# Substitutions in an antibody Fv modelled against an actinomycete DEAD/DEAH box helicase

Target, possibly a single domain of the helicase: MVLAAADPANAYGAALPWPEPPEGAGHKPGRKAGSLVVLVDGDLTLYMERGGKTLLAWPTDPEDPSLRAAAEALANAARAGALGTVTVERTNGVSALTSPLGRALESAGFNATPRGLRLRA

Starting Fv: VH: QVQLQESGPGLVKPSETLSLTCTVSGYSISIDDWLGWIRQPPGKGLEWIGSILVGGPTFYNPSLKTRVTISVDTSKNQFSLKLSSVTAADTAVYYCARLKQDFRDYYSDSWPTPDIWGQGTMVTVSS VL: QSALTQPPSASGSPGQSVTISCTGTSSDVGNLDYASWYQQHPGKAPKLMIYEVSKRPSGVPDRFSGSKSGNTASLTVSGLQAEDEADYYCSSEENGEPTVFGGGTKLTVL

The predicted pose of the binder on its target:
């Protein structure tokens, strides 16, 4: 489920604390305008900053079922036109193009460009 | 202090493979470094050949993609260009380069940009 | 053939300002949000003067400035000096593909 970070249906940063950001991420999640969360079975799995360029992901194994489901949900939202063109440049503070998390995004349909992992509507 | 130096044959016969090496000094090639090759035919403009993200993908100019290979040898602190099936149209000065990619914040646009260039080496394709 | 159009030449007298343009031909070509500019003296390698439209690398004088309006990037050289006589190239991405260079502009200092 892809939600705005500030959506009332998202409990994180309201009724629930945000989970600790992944090590090395360099930024924290927040209920910011334009930011998104991806919840899998109610669990925060992905957090996307406004602009879609940086992601936080709590599962780090590219084969994690929750990560795969979240990457697919994000890809489906982008294909449906809900997000426009998404280019993910960094994941957990490192280049998406060299990260293990980038593999999950590629499997969901994101394609490598020098800018990052991109999915067009 | 960072320096890049191209090396390889200055003369290559038509249909053969052009092979160049760029030796890097002043730093060690590592994961997330961007490295690339650019060429310039005599009296003409610049043409991008390709770029490689160390530990990641390689990107090639579509017009050359079927003939070009870029590789990195971190143990020698070098990276290489191979261009197969050359013709006279491949006669040019060949430059290796290090590219920078500046991620200033989560909202910044970024693109790897050649900021350090080798001095260039002339390669002539002739019988 | 370049997707980025530059005038073939430009000129100015010492102390004047000159502006060199770089125009993309369509919205799918020449994403100028990443526009960069290179200076090349005869027989020398190109030197990066401006990246990401308006940023100067360390060691580049502030009389070199970059800007963008719509589908046109511009390099302005103020306080023109004799050593500024060179070829100038713009570059940008093309439809998510790797870097494209403009055809170049020969700047003459009169």
């Amino acid at each position: 489920m892809v939600l705005a970070a500030a959506d009332p249906a998202n409990a994180y940063g309201a009724a629930l604390p945000w989970p600790e950001p992944p090590e090395g991420a360099g930024h924290k999640p927040g209920r910011k305008a334009g930011s998104l969360v991806v919840l899998v079975d109610g669990d925060l799995t992905l957090y996307m900053e406004r602009g879609g360029k940086t992601l936080l992901a709590w599962p780090t194994d590219p084969e994690d079922p929750s990560l795969r489901a979240a990457a697919e949900a994000l890809a489906n939202a982008a294909r449906a036109g809900a997000l426009g063109t998404v280019t993910v440049e960094r994941t957990n503070g490192v280049s998406a193009l060299t990260s293990p998390l980038g593999r999950a995004l590629e499997s969901a349909g994101f394609n490598a460009t020098p800018r990052g992992l991109r999915l067009r509507a | 202090q960072v320096q890049l130096q191209e090396s390889g044959p200055g003369l290559v016969k038509p249909s053969e493979t052009l092979s160049l090496t760029c030796t890097v000094s002043g730093y060690s090639i590592s994961i997330d470094d961007w490295l690339g090759w650019i060429r310039q035919p005599p009296g003409k403009g610049l043409e991008w050949i390709g770029s490689i993200l160390v530990g990641g993908p390689t990107f090639y100019n579509p017009s050359l993609k079927t003939r070009v290979t870029i590789s990195v040898d971190t143990s020698k602190n070098q990276f290489s260009l191979k261009l197969s099936s050359v013709t006279a149209a491949d006669t040019a000065v060949y430059y290796c380069a290090r590219l920078k990619q500046d991620f200033r914040d989560y909202y910044s646009d970024s693109w790897p940009t050649p900021d350090i260039w080798g001095q260039g080496t002339m390669v002539t394709v002739s019988s | 053939q370049s997707a980025l159009t530059q005038p073939p030449s430009a000129s100015g007298s010492p102390g004047q300002s000159v502006t060199i343009s770089c125009t993309g031909t369509s919205s799918d070509v020449g994403n100028l949000d990443y526009a960069s500019w290179y200076q090349q003296h005869p027989g020398k390698a190109p030197k990066l003067m401006i990246y990401e439209v308006s940023k100067r690398p360390s060691g580049v004088p502030d009389r070199f400035s970059g800007s963008k309006s719509g589908n046109t990037a511009s390099l302005t050289v103020s306080g023109l000096q004799a050593e500024d006589e060179a070829d100038y190239y713009c570059s940008s991405e093309e439809n998510g593909e790797p870097t494209v260079f403009g055809g170049g502009t020969k700047l003459t200092v009169l």

Binder residues carry H: or L: for the heavy or light chain and are numbered sequentially along each; target residues have no prefix. All structures and binding effects here were predicted by computer, and none was measured.

The site consisted mostly of loops. CDR-H1 and CDR-H2 covered Leu97, Thr98 and the stretch from Ala112 to Pro114. CDR-H3 reached a charged region including Glu49, Lys53, Glu89 and Arg90, while the light chain met Arg115. Each design was made from and compared with the reference, the best so far, initially the starting Fv.

## Design 1: H:Tyr106→Lys

H:Tyr106→Lys left predicted binding about the same. The CDR-H3 tyrosine had rested against His27, Glu49 and Thr54. Lysine formed a salt bridge with Glu49 but gave up the other contacts and approached the like-charged Lys32, so gains and losses may have cancelled.

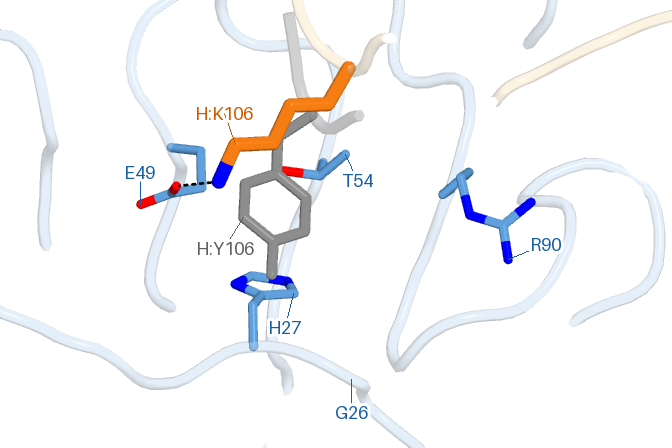
H:Tyr106→Lys near His27, Glu49 and Thr54, with the old side chain gray, the new one orange and target residues blue. Only one of the repeated predictions is pictured each time, with dashes for its possible hydrogen bonds; only those that persist from model to model count as bonds in the text.

## Design 2: L:Gly96→Trp

With L:Gly96→Trp, predicted binding scarcely changed. The CDR-L3 glycine had only grazed the target, whereas tryptophan lay against Thr113, Arg115 and Arg118. The added surface was perhaps offset by losing the L:Glu93 salt bridge to Arg115 and the H:Tyr107 backbone hydrogen bond to Lys53.

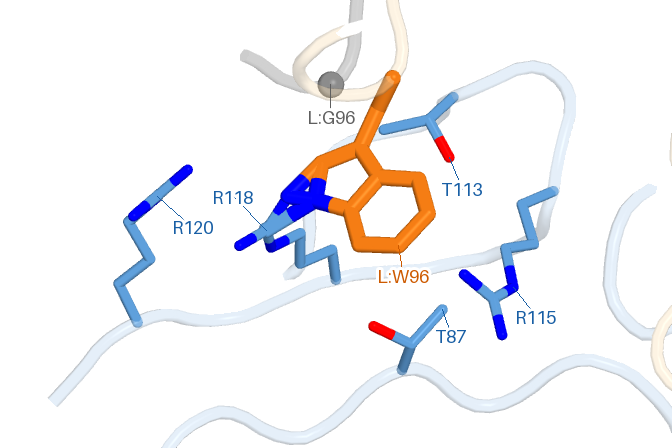
L:Gly96→Trp beside Thr113, Arg115 and Arg118.

## Design 3: H:Leu53→Tyr/H:Phe59→Arg

The H:Leu53→Tyr/H:Phe59→Arg design was predicted to bind far worse. In CDR-H2, leucine had covered Leu97 and Thr98, and phenylalanine Ala112, Thr113 and Pro114. The variant could not be placed reliably. Added bulk or charge may have disturbed this largely nonpolar patch, but the pair did not separate the two effects.

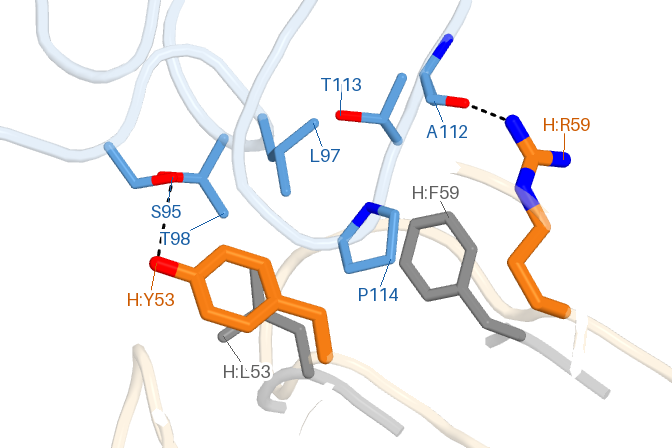
H:Leu53→Tyr/H:Phe59→Arg with Leu97, Thr98 and Ala112 to Pro114.

## Design 4: H:Gly56→Thr/H:Ser110→Trp

H:Gly56→Thr/H:Ser110→Trp also gave far worse predicted binding. The CDR-H2 glycine had sat at the edge of Leu97 and Thr98, and the CDR-H3 serine just reached Glu89 and Arg115. Either larger side chain might have crowded the interface or reshaped its loop; no dependable complex emerged to show which.

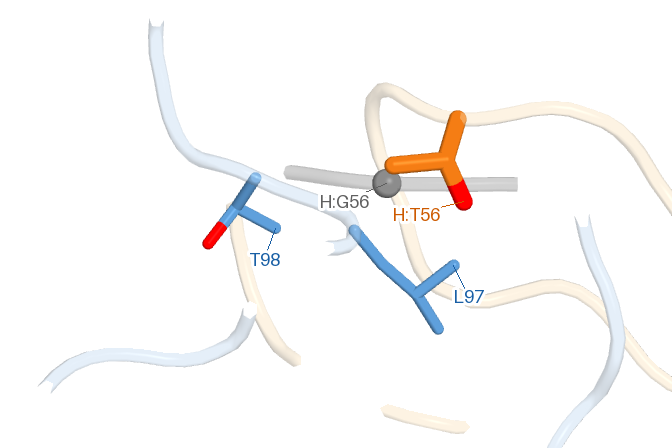
H:Gly56→Thr near Leu97 and Thr98.

## Design 5: L:Asn95→Ile

Predicted binding was worse with L:Asn95→Ile. The CDR-L3 asparagine had made only glancing contact with Arg118 and Arg120, and the variant's position was uncertain. A polar residue may suit these arginines better, although such slight contacts did not explain the loss.

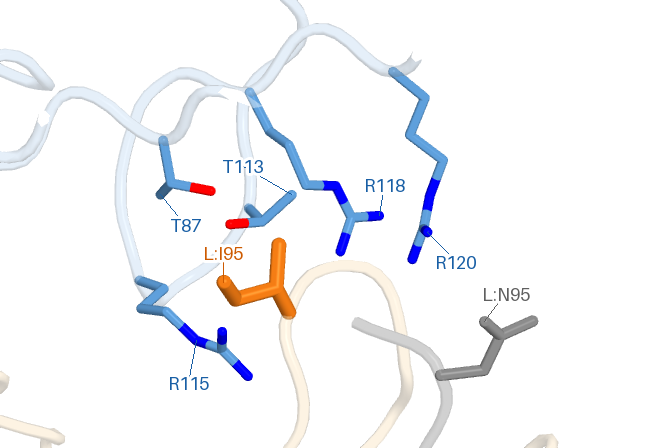
L:Asn95→Ile, laid onto the reference pose, near Arg118 and Arg120.

## Design 6: H:Pro57→Val

The H:Pro57→Val variant was predicted to bind worse. Proline had leaned on Leu97, and valine yielded no trustworthy binding arrangement. Since both are nonpolar, proline's restraint of the CDR-H2 backbone may have been what mattered.

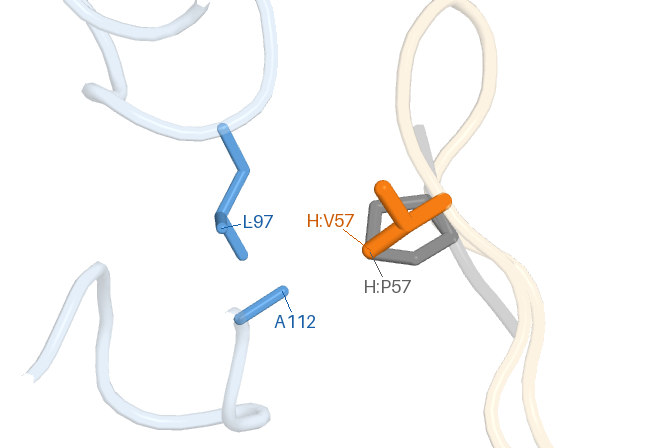
H:Pro57→Val beside Leu97 and Ala112.

## Design 7: L:Tyr34→Phe

L:Tyr34→Phe made little difference to predicted binding. Removing the hydroxyl from this CDR-L1 residue eliminated a hydrogen bond to Arg115, but the ring stayed against the arginine. The hydrogen bond therefore appeared dispensable.

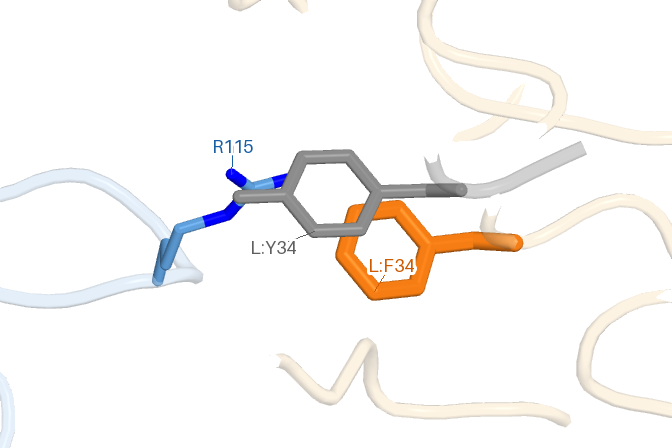
L:Tyr34→Phe beside Arg115.

## Design 8: H:Ile31→Pro/H:Tyr107→Ser

Together, H:Ile31→Pro/H:Tyr107→Ser left predicted binding essentially unchanged. The CDR-H1 isoleucine had touched Thr98, while the CDR-H3 tyrosine had hydrogen-bonded to Glu49 and, through the backbone, Lys53. Neither replacement kept a lasting contact. H:Tyr106 also left Glu49, though H:Trp34 gained Leu97. The lost interactions apparently contributed little or were compensated.

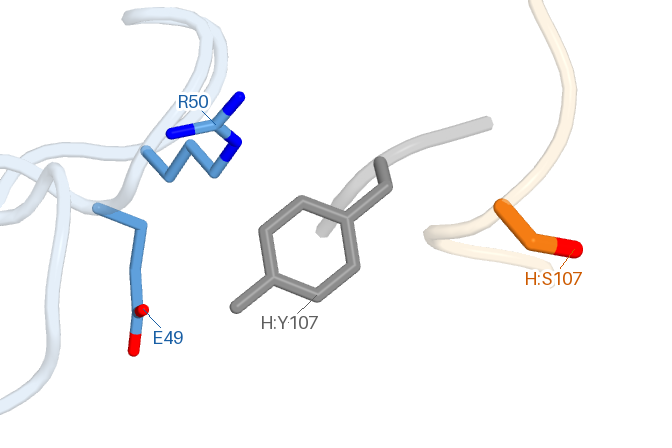
H:Tyr107→Ser near Glu49 and Arg50.

## Design 9: H:Phe59→Asn

H:Phe59→Asn was predicted to bind far worse, and the Fv could not be positioned with confidence. This isolated substitution suggested that a small amide could not replace the broad nonpolar face that phenylalanine presented to Ala112, Thr113 and Pro114.

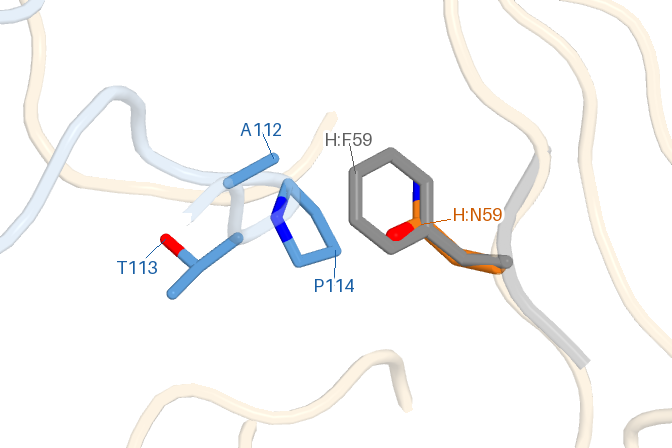
H:Phe59→Asn, laid onto the reference pose, with Ala112, Thr113 and Pro114.

## Design 10: H:Val54→Ser/L:Asn31→Trp

Predicted binding held roughly level with H:Val54→Ser/L:Asn31→Trp. Serine in CDR-H2 skirted Thr98, as valine had, and tryptophan in CDR-L1 lost asparagine's faint contact with Arg115. H:Trp34 gained Leu97, while H:Gln101 lost its hydrogen bond to the Pro114 backbone. Both substituted positions seemed peripheral.

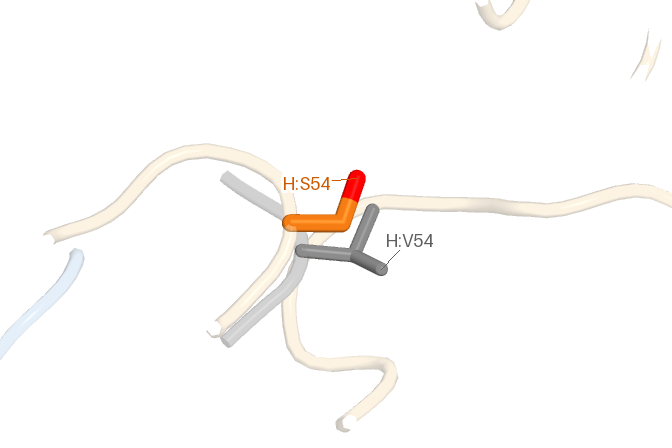
Close-up of H:Val54→Ser, with no target residue near enough to draw.

## Design 11: H:Tyr107→Leu

The H:Tyr107→Leu design was predicted to bind far better and became the reference. Leucine exchanged tyrosine's hydrogen bonds to Glu49 and Lys53 for close packing against Glu49. Elsewhere, H:Asp32 settled against Thr98, H:Trp34 against Leu97 and H:Phe103 against Val94, although H:Gln101 lost its bond to Pro114.

Glutamate has methylene groups as well as a charge, so it can accept a nonpolar neighbour. Leucine may have fitted here more snugly than tyrosine while supplying a contact that serine, in design 8, had lacked.

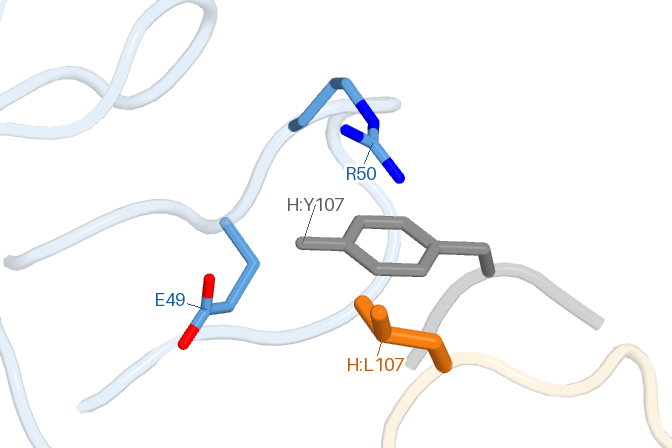
H:Tyr107→Leu near Glu49 and Arg50.

## Design 12: H:Phe59→Asp

Against the new reference, H:Phe59→Asp gave far worse predicted binding. The ring had by now been touching Leu97 as well as Ala112 to Pro114. No reliable complex was obtained, plausibly because aspartate removed that cover and brought a charge to a patch with no complementary partner.

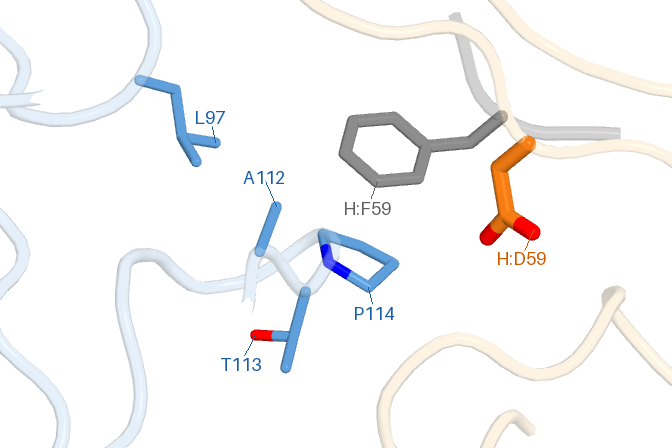
H:Phe59→Asp with Leu97, Ala112, Thr113 and Pro114.

## Design 13: H:Asp109→Ser

H:Asp109→Ser was predicted to bind better and was carried forward with H:Leu107. The CDR-H3 aspartate had formed a salt bridge with Lys53 but lay close to the similarly charged Glu89. Serine, whose neutral hydroxyl can both donate and accept, hydrogen-bonded to both. Relief of repulsion probably outweighed losing the salt bridge, the H:Phe103 contact with Val94 and the L:Tyr34 hydrogen bond to Arg115.

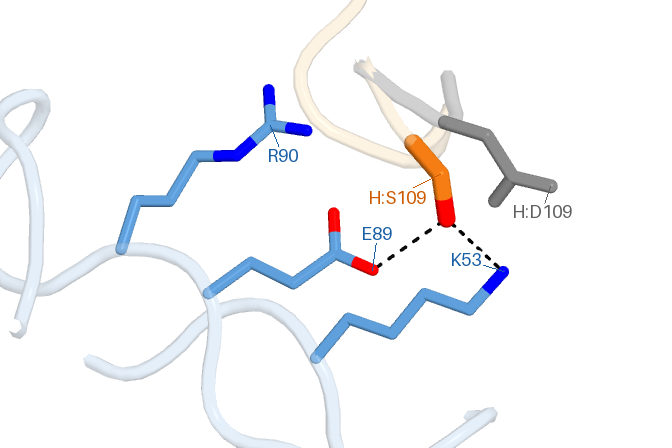
H:Asp109→Ser with Lys53, Glu89 and Arg90.

## Design 14: H:Phe59→Ser

With H:Phe59→Ser, predicted binding was far worse and the orientation of the Fv uncertain. Like asparagine and aspartate, serine presumably offered too little nonpolar surface to stand in for the ring over Ala112, Thr113 and Pro114.

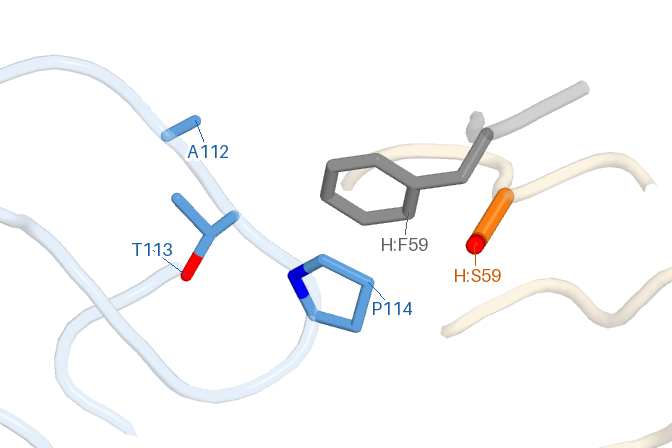
H:Phe59→Ser near Ala112, Thr113 and Pro114.

## Design 15: H:Asp32→Asn/L:Pro98→Ile

The H:Asp32→Asn/L:Pro98→Ile pair was predicted to bind far better, and both substitutions entered the reference. Asparagine in CDR-H1 kept aspartate's hydrogen bond and packing with Thr98, without the charge. Neither proline nor isoleucine in CDR-L3 engaged the target consistently, but neighbouring L:Glu97 now lay against Arg118 and formed a salt bridge. Replacing proline may have let the loop adjust, and a neutral amide may be easier to bury, but neither substitution was tested alone.

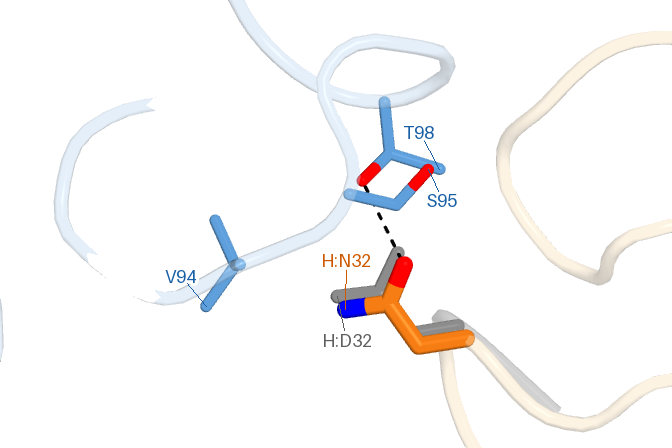
H:Asp32→Asn near Val94, Ser95 and Thr98.

## Design 16: H:Asp105→Pro

H:Asp105→Pro was predicted to bind worse. Proline lost the backbone hydrogen bond from this CDR-H3 position to Arg90, and adjacent H:Tyr106 lost His27, Glu49 and Thr54. New contacts from H:Pro57 to Ala112, H:Gln101 to Pro114 and H:Ser109 to Glu89 did not compensate. Proline, which is rigid and lacks an amide hydrogen, probably distorted the loop.

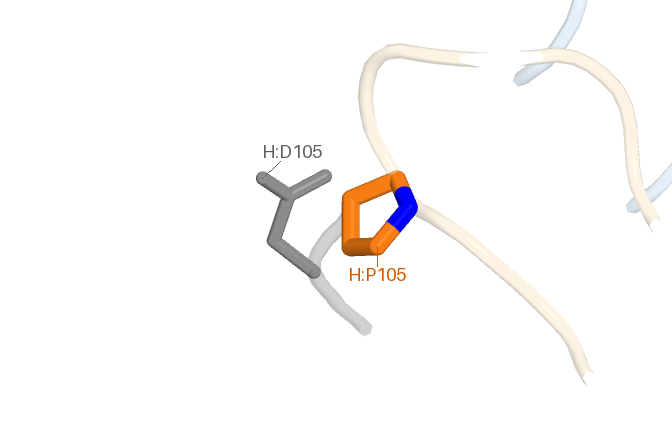
Close-up of H:Asp105→Pro, with no target residue near enough to draw.

## The resulting Fv and its interface

Design 15 was the best overall, combining H:Asp32→Asn, H:Tyr107→Leu, H:Asp109→Ser and L:Pro98→Ile. It was predicted to bind far better than the starting Fv, with a confidently modelled interface.

Final Fv: VH: QVQLQESGPGLVKPSETLSLTCTVSGYSISINDWLGWIRQPPGKGLEWIGSILVGGPTFYNPSLKTRVTISVDTSKNQFSLKLSSVTAADTAVYYCARLKQDFRDYLSSSWPTPDIWGQGTMVTVSS VL: QSALTQPPSASGSPGQSVTISCTGTSSDVGNLDYASWYQQHPGKAPKLMIYEVSKRPSGVPDRFSGSKSGNTASLTVSGLQAEDEADYYCSSEENGEITVFGGGTKLTVL

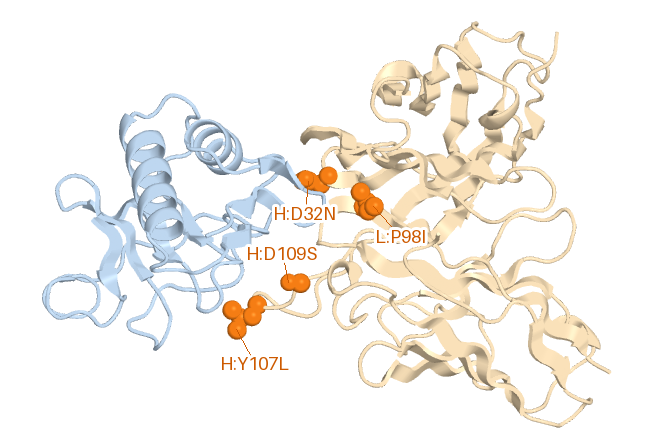
The final complex, with the target pale blue, the binder pale orange and side chains that differ from the start as orange spheres.

The predictions favored nonpolar cover over Leu97, Thr98 and Ala112 to Pro114, supplied by H:Phe59 with H:Trp34, H:Leu53 and H:Pro57. In the charged region, they favored leucine at H:107 against Glu49, a small neutral hydrogen-bonding residue at H:109 between Lys53 and Glu89, and a CDR-H3 backbone able to bond with Arg90. The best model also held Arg115 with the rings of H:Trp111 and L:Tyr34, and paired Arg115 and Arg118 with L:Glu93 and L:Glu97. H:Asn32 and L:Ile98 were supported only as a pair.

The predictions disfavored polar or charged replacements for H:Phe59 most consistently. They also argued against a negative charge beside Glu89, proline at H:105, valine at H:57, isoleucine at L:95, and enlarging H:Gly56 and H:Ser110 together.